A phenylalanine in a surface loop is the most distinctive residue of this site on the MmcQ-like protein. Nearby are a helix with both acidic and hydrophobic side chains and a loop bearing a glutamate and a histidine. The binder was a nanobody (VHH).

Target sequence: MTRDEVIAWCLAQPGAVETYPFGEHVLVVKVTGKAFAYIGFAENSIALRCGVTAEEAAAVRARHPDAMRPMGYQSRHGWNTITLDSSIPDAELQELLAASYDHARS

Starting nanobody: QVQLVESGGGLVQAGGSLRLSCAASGRTSSISIMAWFRRAPGKEREFVAAIIWSRGVTYYTDSVKGRFTISRDHAKNTVSLQMNSLRPEDTAVYYCAAYHYDDSRNVQYWSWGQGTRVTVSA

Structure prediction before any mutation:
């Protein structure tokens, strides 16, 4: 999936809203006031919540170690940064997107 | 800058159809996504549909799937929304939106039209 396809997918989810709390360099898609996707353009990357703990986030990163890294301090809360380099199958990336959306909804 | 002008709004009975159009002008070469959003009275703006400008891939919110079709005309820099089987809950102001990237400023953002009103009567 390209970055633009990720943006459109996220916005198509019920209750999703685009926000720019850090200016025009990062799109933050929220539902119920909670972020579920950070979409940066500079590195062609996104950040998703892949669980609720650092251990859960690390388990997801282990599947794609070259495309995924901890989202800095937020990795303690399950967040990973994902490079959109086409190495992750579209179906798997959509599952990760849906899981992050579900975390924000719950 | 990108300028967006919507047209085609109006009053229609439930079960009817309406076609919205949006013409883009200005620096249109930077547009990567064209989309429709709507705002119902007393509600927040919500996504309706989008088309990836270069590839033609489409996305829809669940409530409009199978009823609404987004399409593009590259030659005219226009996007359209065919709305069939309209329901009273589709009543809203519909906004055309264009997502674009500005390499010189290293930013990405949405440009918005003024909106066109759609009223669906029972």
């Amino acid at each position: 999936m390209t970055r633009d396809e990720v943006i459109a997918w996220c916005l198509a989810q019920p209750g999703a809203v685009e926000t720019y709390p850090f200016g025009e360099h990062v799109l933050v898609v929220k539902v119920t006031g909670k972020a579920f996707a950070y979409i940066g353009f500079a590195e062609n990357s996104i950040a998703l919540r892949c669980g609720v703990t650092a251990e859960e986030a690390a388990a997801v990163r282990a599947r794609h170690p070259d495309a995924m890294r901890p989202m800095g301090y937020q990795s303690r809360h399950g967040w990973n940064t994902i490079t959109l380099d086409s190495s992750i199958p579209d179906a798997e990336l959509q599952e990760l997107l849906a899981a992050s959306y579900d975390h924000a909804r719950s | 800058q990108v300028q967006l002008v919507e047209s085609g709004g109006g009053l229609v009975q439930a079960g009817g159809s309406l076609r919205l159009s949006c013409a883009a002008s200005g620096r249109t070469s930077s547009i990567s996504i064209m989309a429709w959003f709507r705002r119902a009275p007393g509600k927040e703006r919500e996504f309706v549909a989008a088309i990836i400008w270069s590839r033609g891939v489409t996305y829809y919110t669940d409530s409009v799937k199978g009823r609404f079709t987004i399409s593009r005309d590259h030659a005219k820099n226009t996007v359209s929304l065919q709305m069939n089987s309209l329901r009273p809950e589709d009543t809203a102001v519909y906004y055309c939106a264009a997502y674009h990237y500005d390499d010189s400023r290293n930013v990405q953002y949405w440009s918005w039209g003024q909106g066109t009103r759609v009223t669906v009567s029972a």

Residues are numbered sequentially along each chain, not by an antibody scheme. All structures and effects on binding were computed, so they are presumably sensible estimates but not measurements.

At the start, the nanobody's CDR1 and CDR2 loops lay against the target's helix around Asp4 and Glu5, while CDR3 reached the target's Tyr20, Glu24, His25 and that phenylalanine, Phe41. Each round mutated the current lead, meaning the best nanobody so far.

## Round 1: A framework alanine

A50V enlarged a framework alanine that grazed the target's Ala8. Predicted affinity fell sharply, and the variant could not be placed reliably on the target. There may have been too little room beside the helix for a branched side chain.

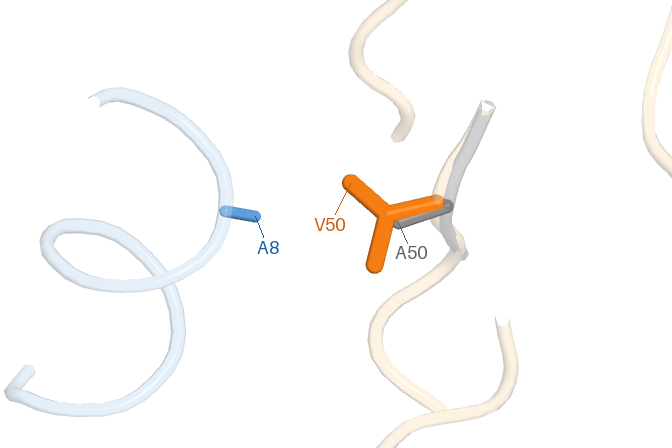
A50V overlaid on the earlier pose near target Ala8, with the old side chain gray, the new one orange and the target blue. Here and below, any dashes link polar atoms that lie close in one sampled model; a bond that most other predictions lack is treated as absent in the text.

## Round 2: Position 109

Y109R replaced a CDR3 tyrosine that brushed the target's Tyr20 and Glu24. The variant came out ahead in the prediction and became the current lead. Arg109 found no lasting partner, and the binder lost both Asn106's packing against target Phe41 and Gln108's backbone hydrogen bond with target Glu24. These contacts do not explain the gain, though a positive charge may have suited the acidic surface.

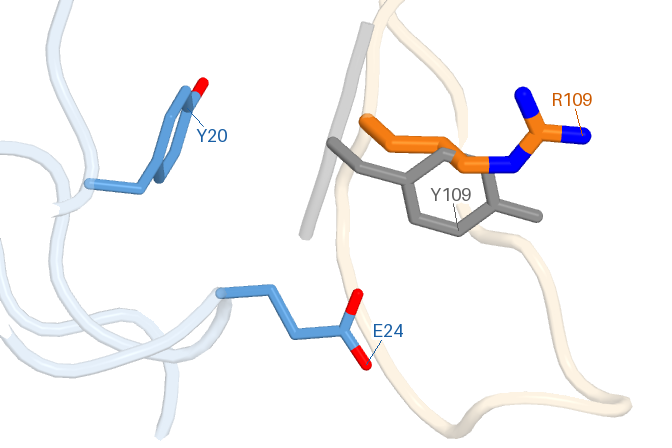
Y109R with target Tyr20 and Glu24.

## Round 3: Valine to isoleucine

V107I lengthened a CDR3 side chain resting on the target's Glu24 and His25. Predicted binding was essentially unchanged, and the mutation was not kept. Isoleucine touched the same residues, so its extra carbon apparently added little here.

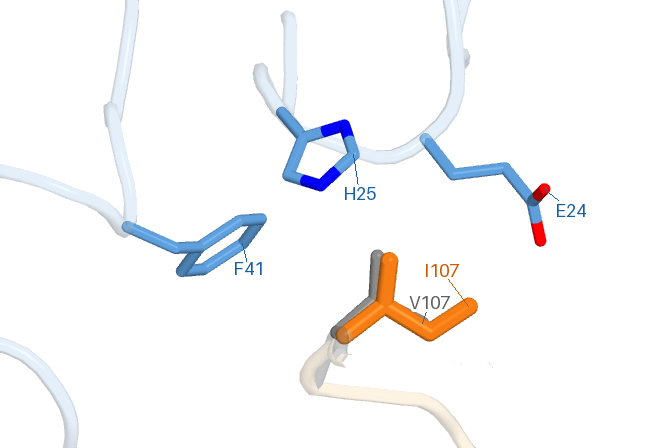
V107I with target Glu24, His25 and Phe41.

## Round 4: Positions 32 and 106

In S32R+N106G, the CDR1 serine had hydrogen-bonded to the target's Asp4, and the CDR3 asparagine had only skimmed its His25 and Phe41. Predicted affinity stayed about level, so the current lead stood. Arg32 formed a salt bridge with Asp4 but also approached the target's Arg3, where repulsion may have offset the attraction. Gly106 made only faint contact with His25.

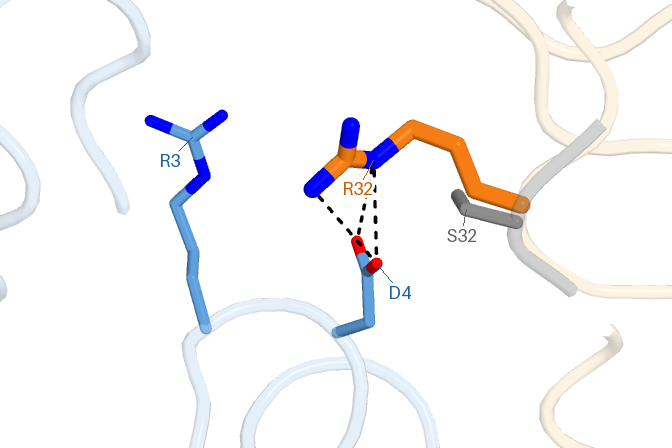
S32R with target Arg3 and Asp4.

## Round 5: Positions 55 and 106

R55N+N106G paired the same glycine mutation with replacement of a CDR2 arginine that formed a salt bridge with the target's Glu5. Predicted binding was improved, and both mutations were carried forward. Asn55 hydrogen-bonded to Glu5, while Gly106 stayed at the margin of the interface. A short polar side chain may have been less costly to immobilize than arginine, but neither mutation was tested alone.

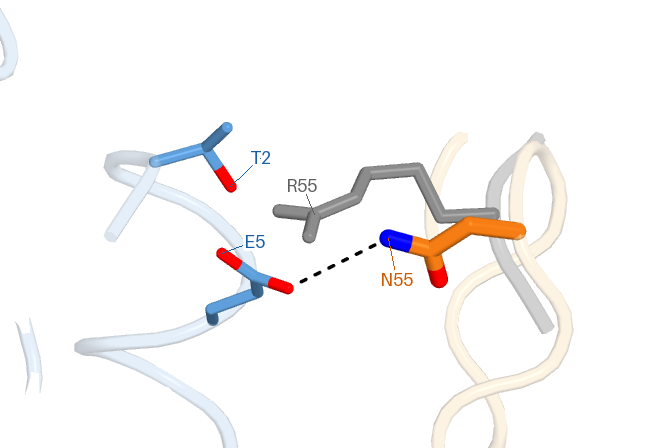
R55N with target Thr2 and Glu5.

## Round 6: Two aromatics and the CDR3 loop

Y59I+R105N+G106S+W110Y altered Tyr59, which lay across the target's Glu5, Ala8 and Trp9, and Arg105, which paired with its Glu24. It also changed the marginal Gly106 and Trp110, then hydrogen-bonded to target Glu18. This variant came out far behind in the prediction. No dependable model of the complex emerged, perhaps because several contacts were disturbed at once.

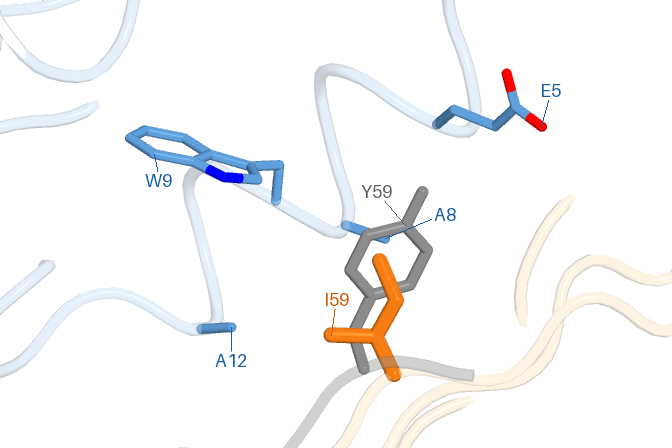
Y59I with target Glu5, Ala8, Trp9 and Ala12.

## Round 7: Position 57

V57A trimmed a CDR2 valine in slight contact with the target's Glu5. It made no appreciable difference to predicted binding and was set aside. Alanine touched Glu5 just as lightly, suggesting a peripheral position. Elsewhere, the binder's Tyr99 replaced its Tyr101 against target Phe41.

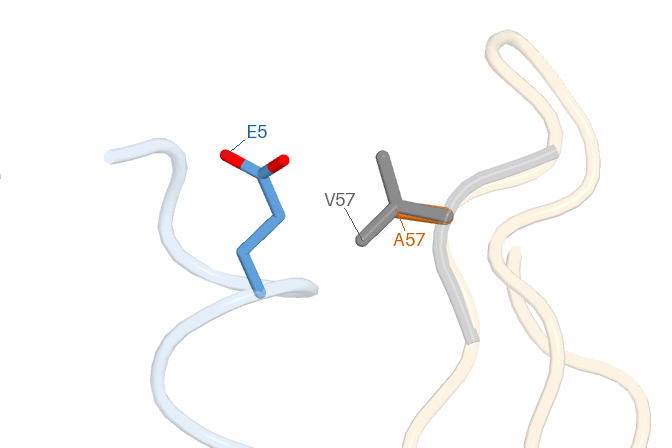
V57A with target Glu5.

## Round 8: CDR1 and CDR3 together

S32R+Y99L+V107I+Q108L revisited Ser32, bonded to target Asp4, and Val107, on target Glu24 and His25. Of the other two residues, Tyr99 had leaned on the target's Ile7 and Gln108 on its Phe41. Predicted affinity rose, and all four mutations entered the current lead.

Leu99, Ile107 and Leu108 now all pressed against Phe41. Ile107 also reached target Ala42, while Leu108 touched target Arg3 and made a backbone-to-backbone hydrogen bond with Phe41. Arg32 again paired with Asp4. The binder's Tyr101 left Phe41, and its Tyr59 left target Glu5. Enclosing a nonpolar ring with aliphatic side chains plausibly helped, though the gain belongs to the set as a whole.

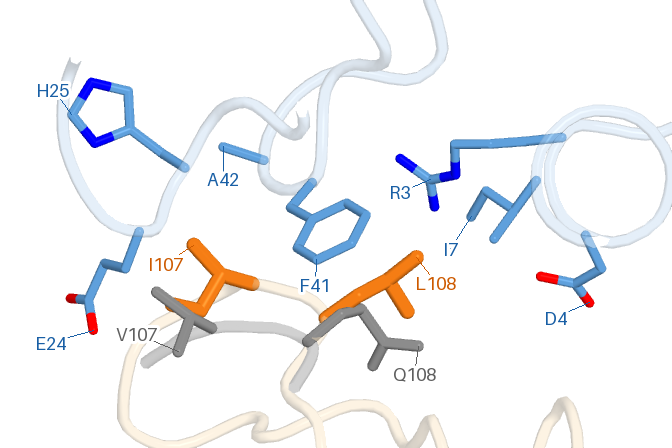
V107I+Q108L with target residues including Arg3, Glu24, His25, Phe41 and Ala42.

## Round 9: Facing the helix

I33A+Y59M changed Ile33, seated on the target's Asp4 and Ile7, and Tyr59, seated on its Ala8 and Trp9. The pair was predicted to impair binding severely and was dropped. The binder's position became uncertain. Shrinking one side chain and removing the other's ring probably left the helix poorly covered.

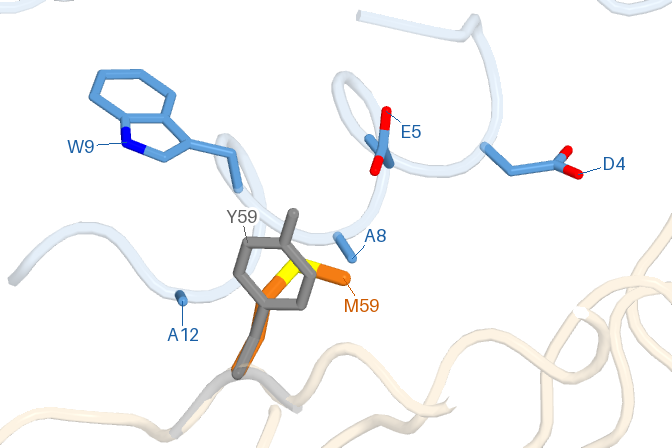
Y59M overlaid on the earlier pose, with target residues including Ala8 and Trp9.

## Round 10: Across the three loops

In R32Y+V57A+H100Y+D103S, only Arg32 had been in steady contact, paired with the target's Asp4 and close to its Arg3. Predicted binding was reduced, leaving the current lead in place. Tyr32 still lay against Asp4 but could not form a salt bridge, a possible cause of the decline. A new salt bridge from binder Arg109 to target Glu24 was apparently not enough to compensate.

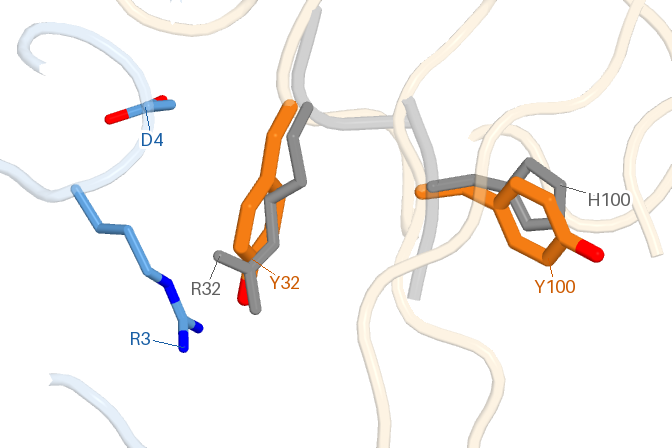
R32Y+H100Y with target Arg3 and Asp4.

## Round 11: Positions 103 and 106

D103P+G106D replaced an aspartate with no stable target contact and a glycine that grazed the target's Phe41 and Ala42. The prediction was roughly a tie, and neither mutation was kept. Pro103 had no steady partner and Asp106 only brushed Ala42, which probably explains the tolerance.

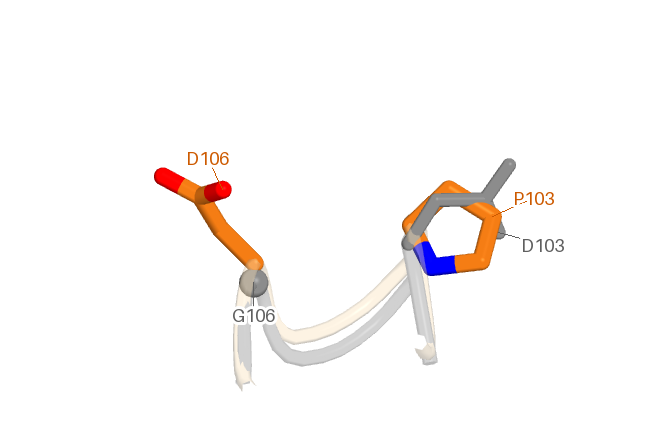
D103P+G106D, with no target residue near enough to be drawn.

## Round 12: Arginine to tyrosine

R32Y, this time alone, replaced the arginine paired with the target's Asp4. Predicted affinity fell steeply, and no trustworthy pose was found. Since serine had served here in earlier leads, an awkward fit of the rigid ring may have mattered along with the lost charge. The milder decline in round 10 suggests that the accompanying mutations had softened the effect.

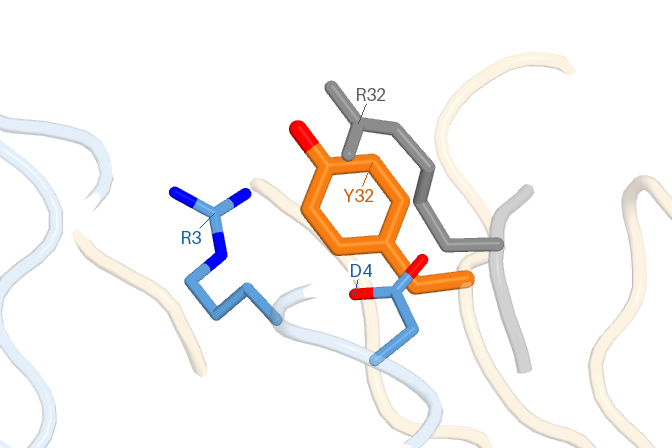
R32Y with target Arg3 and Asp4.

## Round 13: Positions 59 and 99

Y59R+L99P changed the tyrosine on the target's Ala8 and Trp9 and the leucine on its Phe41. The variant came out far behind the current lead in the prediction. Arg59 kept both helix contacts, but Pro99 had no steady partner. The binder also lost Arg32's salt bridge, Ile107's contact with Phe41 and Leu108's with target Arg3.

The binder's Tyr101 gained contacts with target Asp4 and Phe41, and its Arg105 gained a backbone hydrogen bond to target His25. Proline may have reshaped CDR3, although a charge against the helix's nonpolar patch could also have hurt.

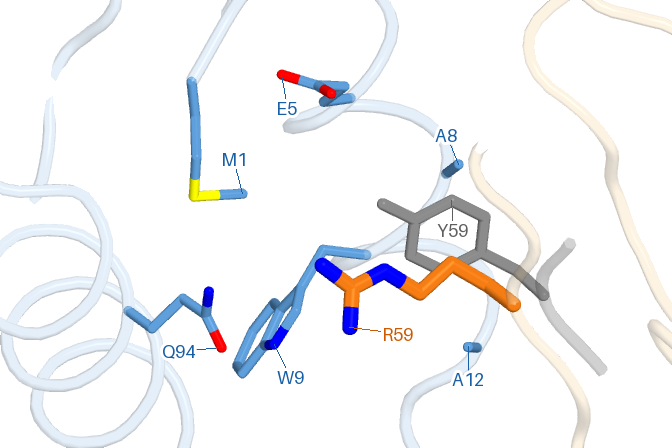
Y59R with target residues including Glu5, Ala8, Trp9 and Ala12.

## Round 14: Two arginines, a tyrosine and a glycine

R32G+Y59W+R105Y+G106T replaced the arginines paired with target Asp4 and Glu24, the tyrosine on target Ala8 and Trp9, and the marginal glycine. Predicted binding was greatly reduced, and the variant was discarded. Its placement was too uncertain to read contacts from, but the removal of two salt-bridging side chains is one plausible cause.

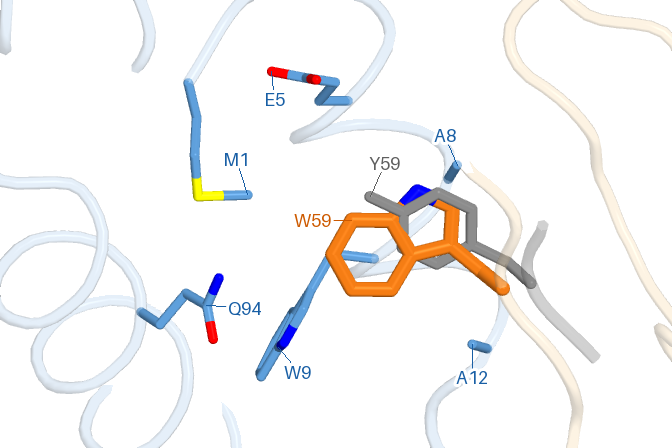
Y59W with target residues including Glu5, Ala8, Trp9 and Ala12.

## Round 15: Glycine to tryptophan

G106W put a large ring where glycine had skimmed the target's Phe41 and Ala42. Predicted affinity fell, so glycine stayed. Tryptophan touched those residues just as faintly, while the binder's Ile107 lost contact with target Glu24 and its Tyr101 gained a hydrogen bond to target Arg3. The bulk may have shifted the loop without adding useful packing.

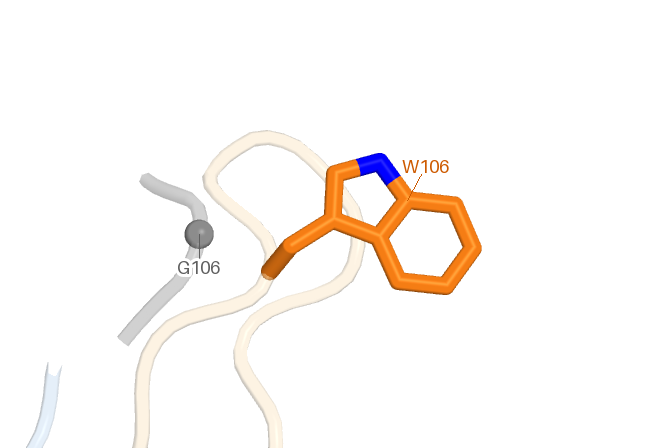
G106W, with no target residue near enough to be drawn.

## Round 16: Leucine to methionine

L99M exchanged the leucine against the target's Phe41 for a longer, unbranched side chain. It was predicted to impair binding greatly and was not adopted. Met99 settled on target Ile7, as Tyr99 once had, and binder Tyr101 returned to Phe41. The binder's Ile107 lost that ring, and Leu108 lost both its backbone hydrogen bond and its contact with target Arg3. Leucine's shape therefore seemed to support the whole cluster around Phe41.

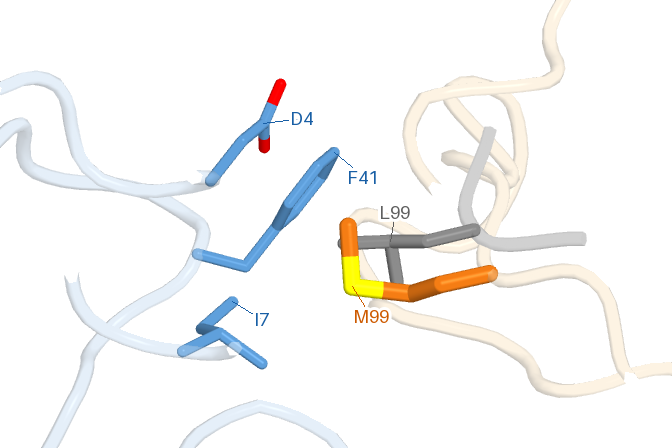
L99M with target Asp4, Ile7 and Phe41.

## Round 17: Position 52 and a CDR3 stretch

I52N+R105K+G106V+I107T changed Ile52, on target Asp4 and Glu5, and Arg105, paired with target Glu24. It also replaced the marginal Gly106 and Ile107, which spanned target Glu24, His25, Phe41 and Ala42. Predicted affinity fell far below that of the current lead, and the complex could not be modelled with confidence. Making two isoleucines polar probably weakened packing, though the individual effects were not separated.

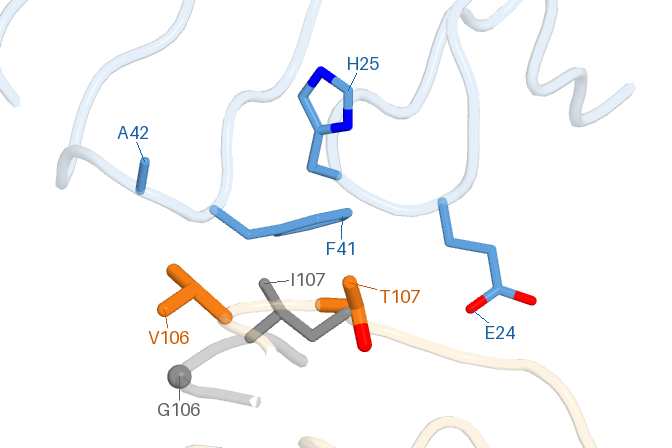
G106V+I107T with target Glu24, His25, Phe41 and Ala42.

## What the target wants

The best design was the lead from round 8, carrying S32R+R55N+Y99L+N106G+V107I+Q108L+Y109R. It came out far ahead of the starting nanobody in the prediction, with a confidently modelled interface.

Final nanobody: QVQLVESGGGLVQAGGSLRLSCAASGRTSSIRIMAWFRRAPGKEREFVAAIIWSNGVTYYTDSVKGRFTISRDHAKNTVSLQMNSLRPEDTAVYYCAALHYDDSRGILRWSWGQGTRVTVSA

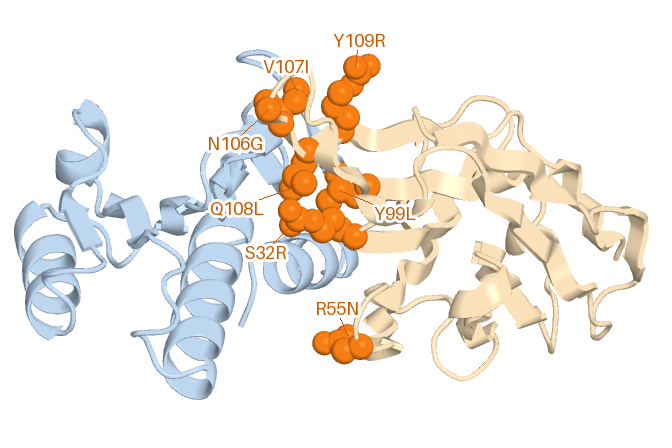
The whole final complex, with the target pale blue, the binder pale orange and the side chains that differ from the start as orange spheres.

The predictions favored an aliphatic cluster of binder Leu99, Ile107 and Leu108 around the target's Phe41. Along the target's helix, they favored keeping the binder's hydrophobic Ile33 and Ile52 and aromatic Phe47, Tyr59 and Trp110, though none of these was varied alone. Binder Arg32, Arg45 and Arg105 supplied positive partners for target Asp4, Glu18 and Glu24, respectively, and Arg109 was preferred to tyrosine despite lacking a steady contact.

Binder positions 57, 103 and 106 tolerated modest changes. The predictions argued against valine at 50, tyrosine at 32, tryptophan at 106 and even the conservative methionine at 99, as well as every tested combination that replaced Tyr59.